The target was a virulence factor domain-containing protein from Alphaproteobacteria: MQVTIIYWRDIPSQVVSGTGRKKSKIMLSDRFQEAIDMAAMRDKSHESSDYLEGWRKENLSEFDETAEDITASVASGLEAKFDDELLRSFVTNGGWETR

The starting binder was a 113-residue nanobody: QVQLVESGGGLVQPGRSLRLSCAASGYISSKLARAWYRQAPGKQRELVASIIYLGGAYYADSVKGRFTISRDNGKNTVYLQMNSLKPEDTAVYYCNVPPEDYWGQGTQVTVSS

Predicted structure:
Amino acid sequence: MQVTIIYWRDIPSQVVSGTGRKKSKIMLSDRFQEAIDMAAMRDKSHESSDYLEGWRKENLSEFDETAEDITASVASGLEAKFDDELLRSFVTNGGWETR
Amino acid sequence: QVQLVESGGGLVQPGRSLRLSCAASGYISSKLARAWYRQAPGKQRELVASIIYLGGAYYADSVKGRFTISRDNGKNTVYLQMNSLKPEDTAVYYCNVPPEDYWGQGTQVTVSS
């Protein structure tokens, strides 16, 4: 089972696994999209085509679990990893982990 | 499953206005950005405007000052107000929720005398 995390720059947004009719997708909590918006506003990329260029995908190793179980597990891990302080640091850095 | 449905297109004379709407037929977070694209015959699909939830919009140079993107988060709907329409604006208009790769049928806008 292939798992993909969708990021804006380095801030995660969605977790997707599976293909075709077996796809599973979880949107992370709203605080992630709010962080993406705030990061984009800091360098005004929200007012340019740079905003759309910030979206990227990361493919993870395959797993033997069902698409729903894997998607939920990865999403839960991201929610736990990115507490509010970590998200604020990414926002302050324009959506990047490091510059 | 989410489907985006564009409406409000039509045939209008140059200088007139149209307002396009885009509604979702499933759950899409109101916090996600919205974008309008257009595609004229023989041309690549191009970004026309985008808007993020917290505010602020991008416009392509060809429409800046004439088009306005807006959203009603209570209805989970995005709009494109198109003023001072020109023949060059003739295209099929599509809404999108970046970074999704879903494209509906769009709504035709034709500007001609």
């Amino acid at each position: 089972m292939q798992v993909t995390i969708i990021y804006w720059r380095d801030i995660p947004s969605q977790v997707v696994s599976g293909t075709g009719r077996k796809k599973s997708k979880i949107m992370l909590s709203d605080r992630f999209q709010e962080a993406i918006d705030m990061a984009a506003m800091r360098d005004k990329s929200h007012e340019s085509s740079d905003y759309l260029e910030g979206w990227r995908k990361e493919n993870l190793s395959e797993f033997d679990e069902t698409a729903e179980d894997i998607t939920a597990s990865v999403a839960s891990g991201l929610e736990a990893k990115f507490d509010d302080e970590l998200l604020r640091s990414f926002v302050t850095n324009g959506g990047w982990e490091t510059r | 499953q989410v489907q985006l449905v564009e409406s409000g297109g039509g045939l209008v004379q140059p200088g007139r206005s149209l307002r396009l709407s885009c509604a979702a037929s499933g759950y899409i977070s109101s916090k996600l950005a919205r974008a309008w694209y257009r595609q004229a015959p023989g041309k690549q699909r191009e970004l026309v405007a985008s808007i993020i939830y917290l505010g602020g919009a991008y416009y392509a140079d060809s429409v800046k000052g004439r088009f306005t993107i807006s959203r009603d988060n209570g209805k989970n709907t995005v709009y494109l107000q198109m003023n001072s329409l020109k023949p060059e604006d003739t295209a099929v208009y599509y809404c999108n929720v970046p970074p999704e790769d879903y494209w509906g049928q769009g709504t035709q806008v034709t500007v001609s005398s």

The site included an acidic helical stretch (Asp30, Glu34, Asp37), a loop (His46, Glu47, Ser48) and hydrophobic side chains such as Met27, Met41, Tyr51, Leu52 and Trp55. The nanobody's CDR1 started near target Met27 and Asp30, CDR2 against Asp37 and the loop, and CDR3 against Leu52 and Trp55. Numbering runs sequentially along each chain, without an antibody scheme. All structures and binding effects here were computed, not measured.

The first design, K31R+I52L+Y58G+P99A, was predicted to bind more tightly than the starting nanobody. In a shifted pose, binder Arg31 kept lysine's salt bridge to target Asp30, lost the one to Glu34, and reached Met27 and the Leu28 backbone. Binder Leu52 kept isoleucine's partners, while Ala99 held target Trp55 but released Ile6. With the Tyr58 ring gone, binder Leu47 took over its contacts with target Glu47 and Ser48, and binder Ser50 hydrogen-bonded to the target's His46 backbone. All four edits became the baseline for comparison.

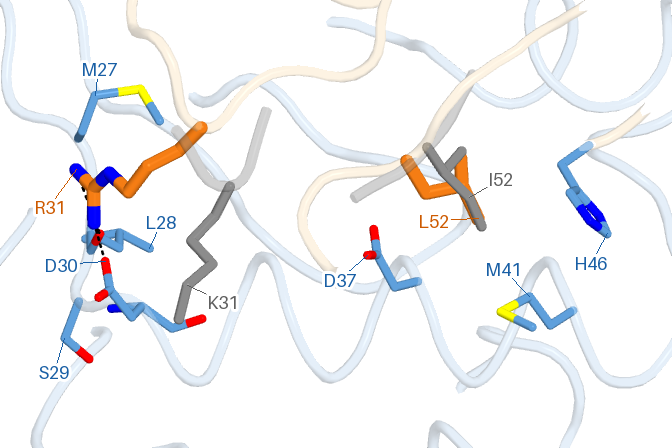
I52L and K31R near target Met27, Asp30, Asp37 and Met41, with old side chains gray, new ones orange and target residues blue. Each close-up shows one of several predicted models, with close polar atoms joined by dashes; the text follows the consensus of the predictions, so the two can differ.

For G56R+A99G, the computed effect on binding was strongly unfavorable. In CDR2, Arg56 gained contact with target Met41, but in CDR3, Gly99 lacked the methyl group that had rested on target Trp55. Losing that contact, or loosening the loop, may have mattered.

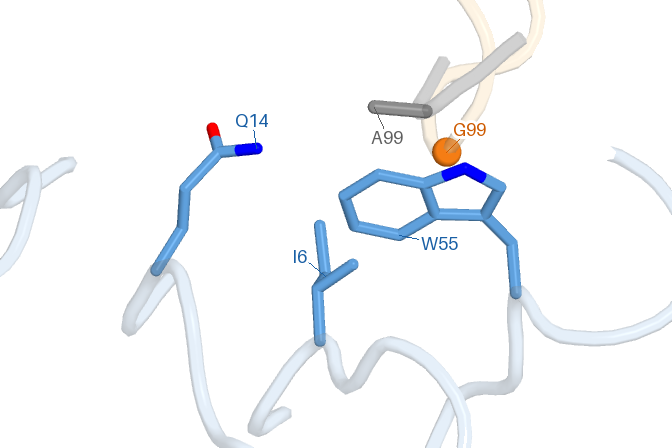
A99G beside target Ile6, Gln14 and Trp55.

A57K+G58Y came out behind the baseline in predicted binding. Binder Lys57, like alanine, only grazed target His46. The restored Tyr58 reclaimed target Glu47 and Ser48 from binder Leu47, and binder Ser50 lost its hydrogen bond, suggesting that the ring obstructed a better arrangement.

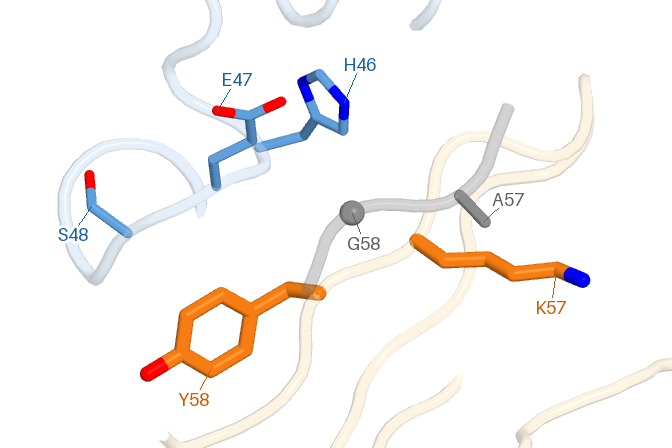
G58Y and A57K beside target His46, Glu47 and Ser48.

The nanobody carrying S29D+Y53K+L54Y+G56R fell far short of the baseline in modelled affinity. Binder Tyr53 had lain along target Asp30, Gln33 and Glu34; lysine kept only the backbone hydrogen bond to Asp37, despite complementing the helix's charge. Binder Tyr54 lost leucine's packing and backbone bond, while Asp29 stayed on target Met27 and Arg56 met target Met41.

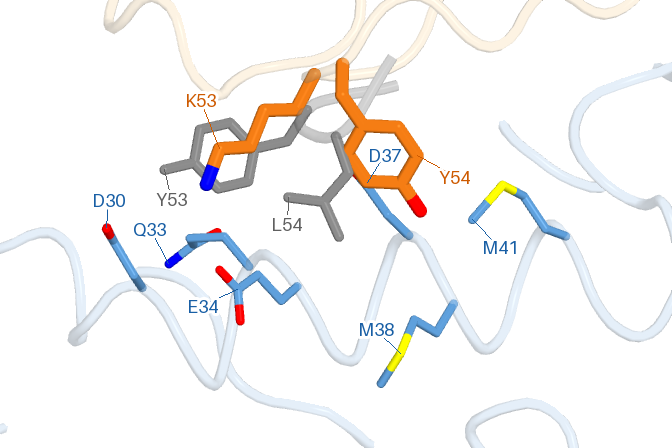
Y53K and L54Y along target Asp30, Gln33, Glu34 and Asp37.

With S29Y+P98F+A99F+D101K, affinity was expected to drop sharply. The complex could not be modelled reliably, so no new contacts could explain the result. Binder Pro98 and Ala99 had fitted against target Tyr51, Leu52 and Trp55, where two phenylalanines may have been too bulky.

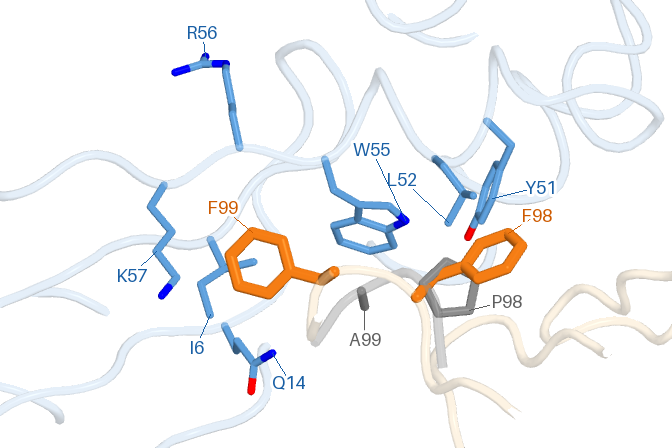
A99F and P98F with target Tyr51, Leu52 and Trp55.

R31Y+Y53F+L54V greatly weakened the predicted interaction. Binder Tyr31 touched target Asp30 and Gln33 but gave up arginine's salt bridge and its bond to the target backbone. In CDR2, Phe53 lost the hydroxyl's bond to target Asp30, and Val54 added contact with target Met41. The missing charge was a plausible cause, though it was not isolated.

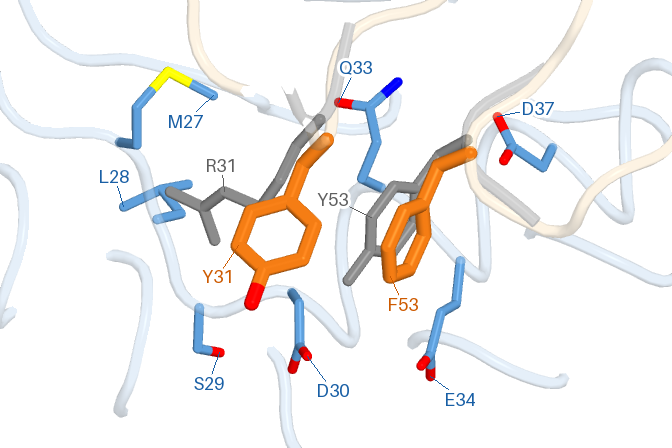
Y53F and R31Y near target Met27, Asp30 and Gln33.

The G56S+N96D design was expected to bind more weakly than the baseline. Binder Ser56 reached target Met41, Asp96 in CDR3 remained peripheral, and binder Leu47 left target Glu47. As with arginine at position 56, added contact brought no overall gain, perhaps because the loop relied on glycine's backbone freedom.

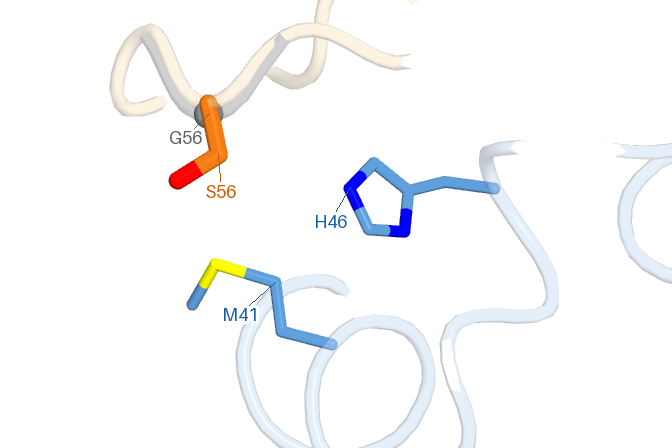
G56S beside target Met41 and His46.

The calculated effect of Y53D+G56D+Y59N was highly unfavorable. Binder Asp53 lost most of the ring's contacts and placed a negative charge near target Asp37, which probably repelled it. Binder Asp56 touched target Met41 while binder Leu52 lost that contact, and Asn59 remained at the edge of the interface.

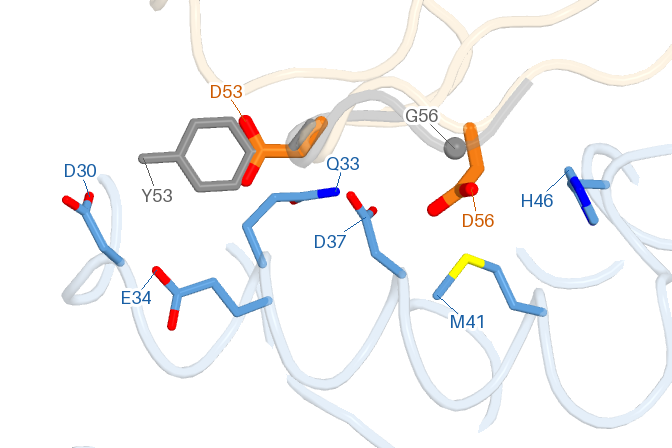
Y53D and G56D near target Glu34, Asp37 and Met41.

S30P+Y53F+A57T finished ahead of the baseline in predicted binding. Binder Thr57 formed a backbone hydrogen bond to target His46, and binder Glu100 gained a hydrogen bond to target Gln14. Phe53 kept the ring's place on the target helix, suggesting that the hydroxyl was dispensable. Pro30 made no steady contact but may have stiffened CDR1. These edits joined the baseline.

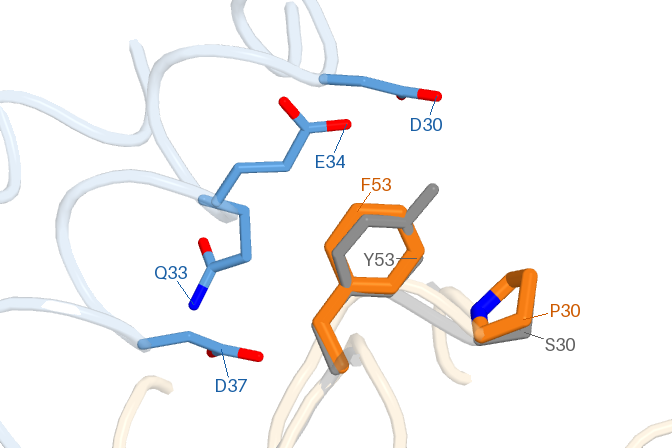
Y53F and S30P with target Asp30, Gln33, Glu34 and Asp37.

Carrying A33I+S50Q, the nanobody trailed the new baseline by a wide margin in computed affinity. Both new side chains met target Tyr51, and Gln50 bonded to the target backbone at His46 and Ser48. However, the pose shifted, and binder Arg31 lost target Met27 and Leu28. The added bulk may have pushed the nanobody out of position.

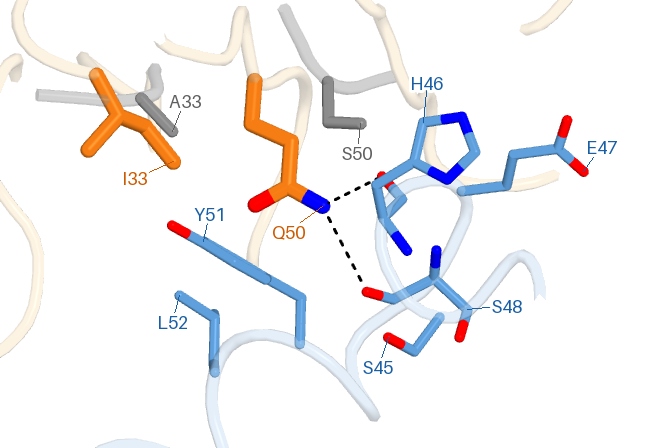
S50Q and A33I near target His46, Ser48 and Tyr51.

With S29E+N96V, predicted affinity rose. Binder Glu29 lay against target Met27, which serine had only brushed, while Val96 made no lasting contact. Binder Pro98 gained target Leu52 and Trp55, and binder Phe53 traded target Glu34 for Met27, although Arg31 retained only its salt bridge. Either edit could have been responsible, and both entered the baseline.

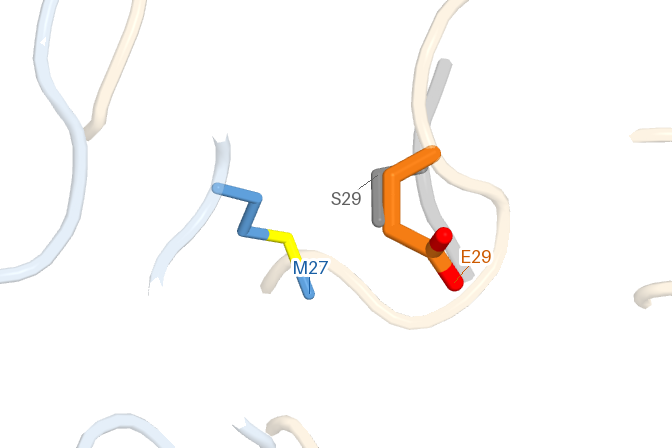
S29E beside target Met27.

R31F+F53S weakened the modelled interaction. Binder Phe31 exchanged the salt bridge with target Asp30 for contact with Met27 and Gln33. Binder Ser53 kept the backbone bond to target Asp37 but lost all the ring's packing, so adding a ring in CDR1 apparently did not compensate.

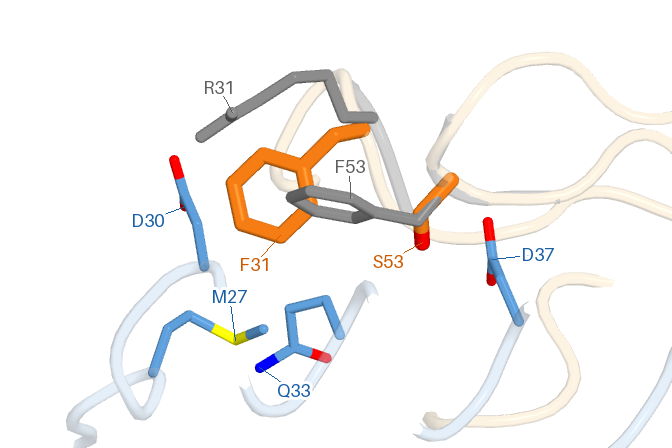
F53S and R31F near target Met27, Asp30, Gln33 and Asp37.

G58R+P98A was predicted to bind much more weakly than the baseline. Binder Arg58 bonded to the target's Ala40 backbone, but binder Leu47, Ser50 and Leu52 lost contacts with the target loop. Binder Ala98 only skimmed target Tyr51, Leu52 and Trp55, a hydrophobic patch that proline had covered.

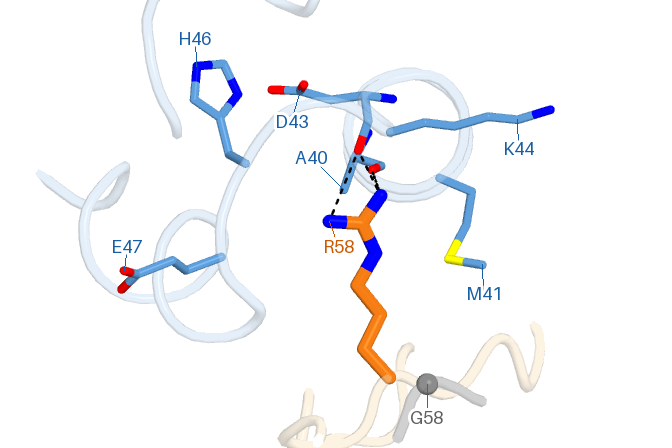
G58R near target Ala40, His46 and Glu47.

For R31Y+Y59R+P98W, the predicted effect was markedly unfavorable. Binder Tyr31 lost the salt bridge and found no steady partner, while Arg59 stayed marginal to target Glu47 despite their opposite charges. Binder Trp98 reached the same residues as the smaller proline, and Glu100 lost its bond to target Gln14.

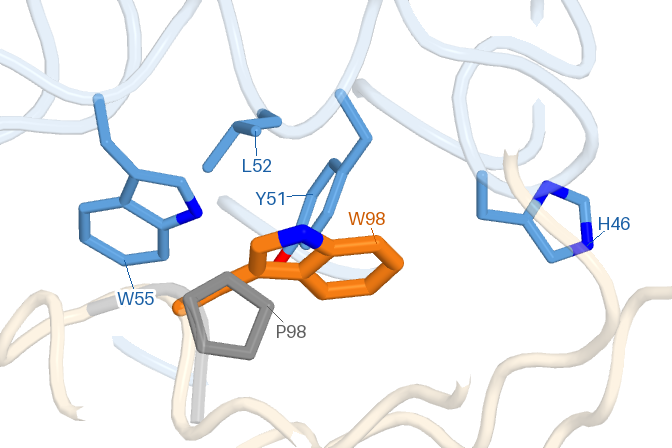
P98W against target Tyr51, Leu52 and Trp55.

E29G+L54V+A99V landed behind the baseline in computed binding. Binder Gly29 gave up target Met27, while Val54 added packing against target Asp37. Binder Val99 reached target Gln14, but the neighboring Glu100 lost its hydrogen bond there. The new contacts seemingly did not repay the losses.

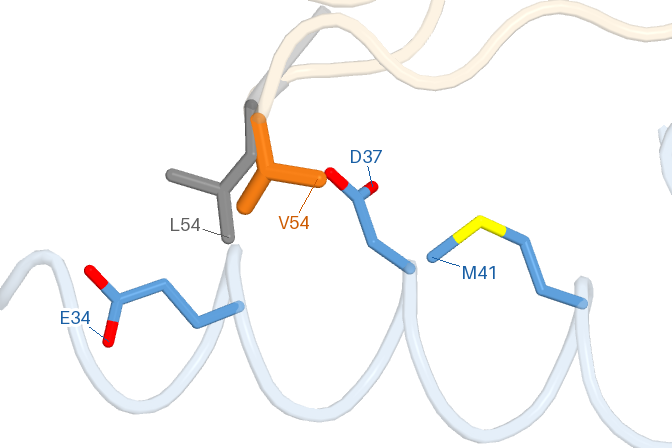
L54V beside target Glu34, Asp37 and Met41.

The design carrying L52M+L54T+T57I+P98M greatly underperformed the baseline in predicted affinity. Both methionines kept their predecessors' partners, and binder Thr54 added a hydrogen bond to target Asp37. Binder Ile57, however, lost the backbone bond to target His46. That loss, or the methionines' greater flexibility, could have contributed.

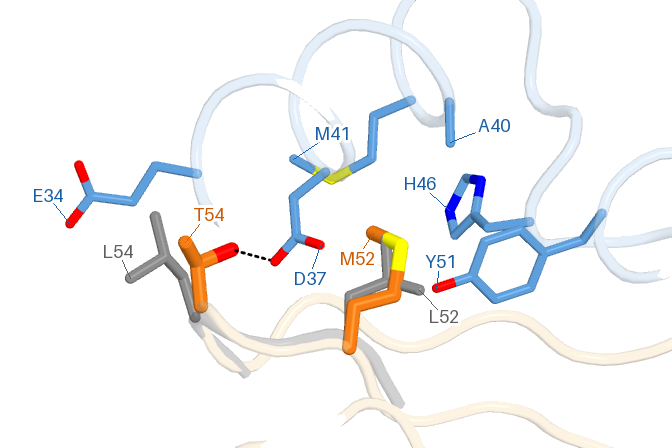
L52M and L54T near target Asp37, Met41, His46 and Tyr51.

With L52I+Y102V, modelled affinity fell steeply. Binder Ile52 missed target Tyr51, Val102 lost a glancing contact with target Lys25, and binder Thr57 lost its bond to target His46. Isoleucine's branching near the backbone may have fitted poorly here, although it had reached Tyr51 in the starting pose.

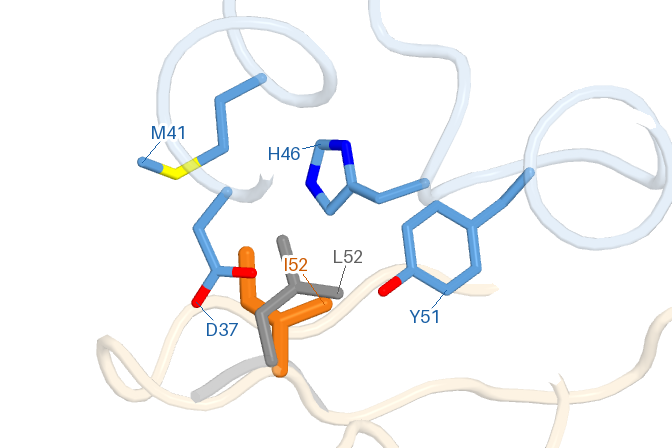
L52I among target Asp37, Met41, His46 and Tyr51.

The best design overall carried S29E+S30P+K31R+I52L+Y53F+A57T+Y58G+N96V+P99A. Its interface was modelled with confidence, and it was predicted to bind far more tightly than the starting nanobody.

Its sequence was: QVQLVESGGGLVQPGRSLRLSCAASGYIEPRLARAWYRQAPGKQRELVASILFLGGTGYADSVKGRFTISRDNGKNTVYLQMNSLKPEDTAVYYCVVPAEDYWGQGTQVTVSS

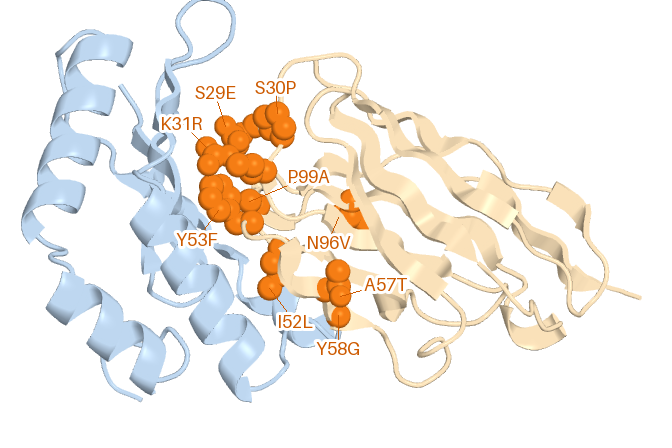
The final complex, with the target pale blue, the binder pale orange and side chains that differ from the start as orange spheres.

Along the target's acidic helix, the predictions favored a binder with arginine at 31 to pair with target Asp30, an aromatic ring at 53, and backbone hydrogen bonds from 53 and 54 to target Asp37. They favored leucine at binder position 52, among target Asp37, Met41, His46 and Tyr51. At the target loop, the preferred binder had glycines at 56 and 58, with Ser50 and Thr57 bonding to target His46 and framework Leu47 against target Glu47 and Ser48. In CDR3, compact Pro98 and Ala99 suited the patch around target Trp55, while Glu100 engaged target Lys25 and Gln14.

The predictions disfavored designs with an aromatic residue at binder position 31, no ring at 53, added bulk at 33 and 50 or at 56 or 58, or replacements for Pro98 and Ala99. Because edits always came in groups, each of these preferences remained an inference from combinations.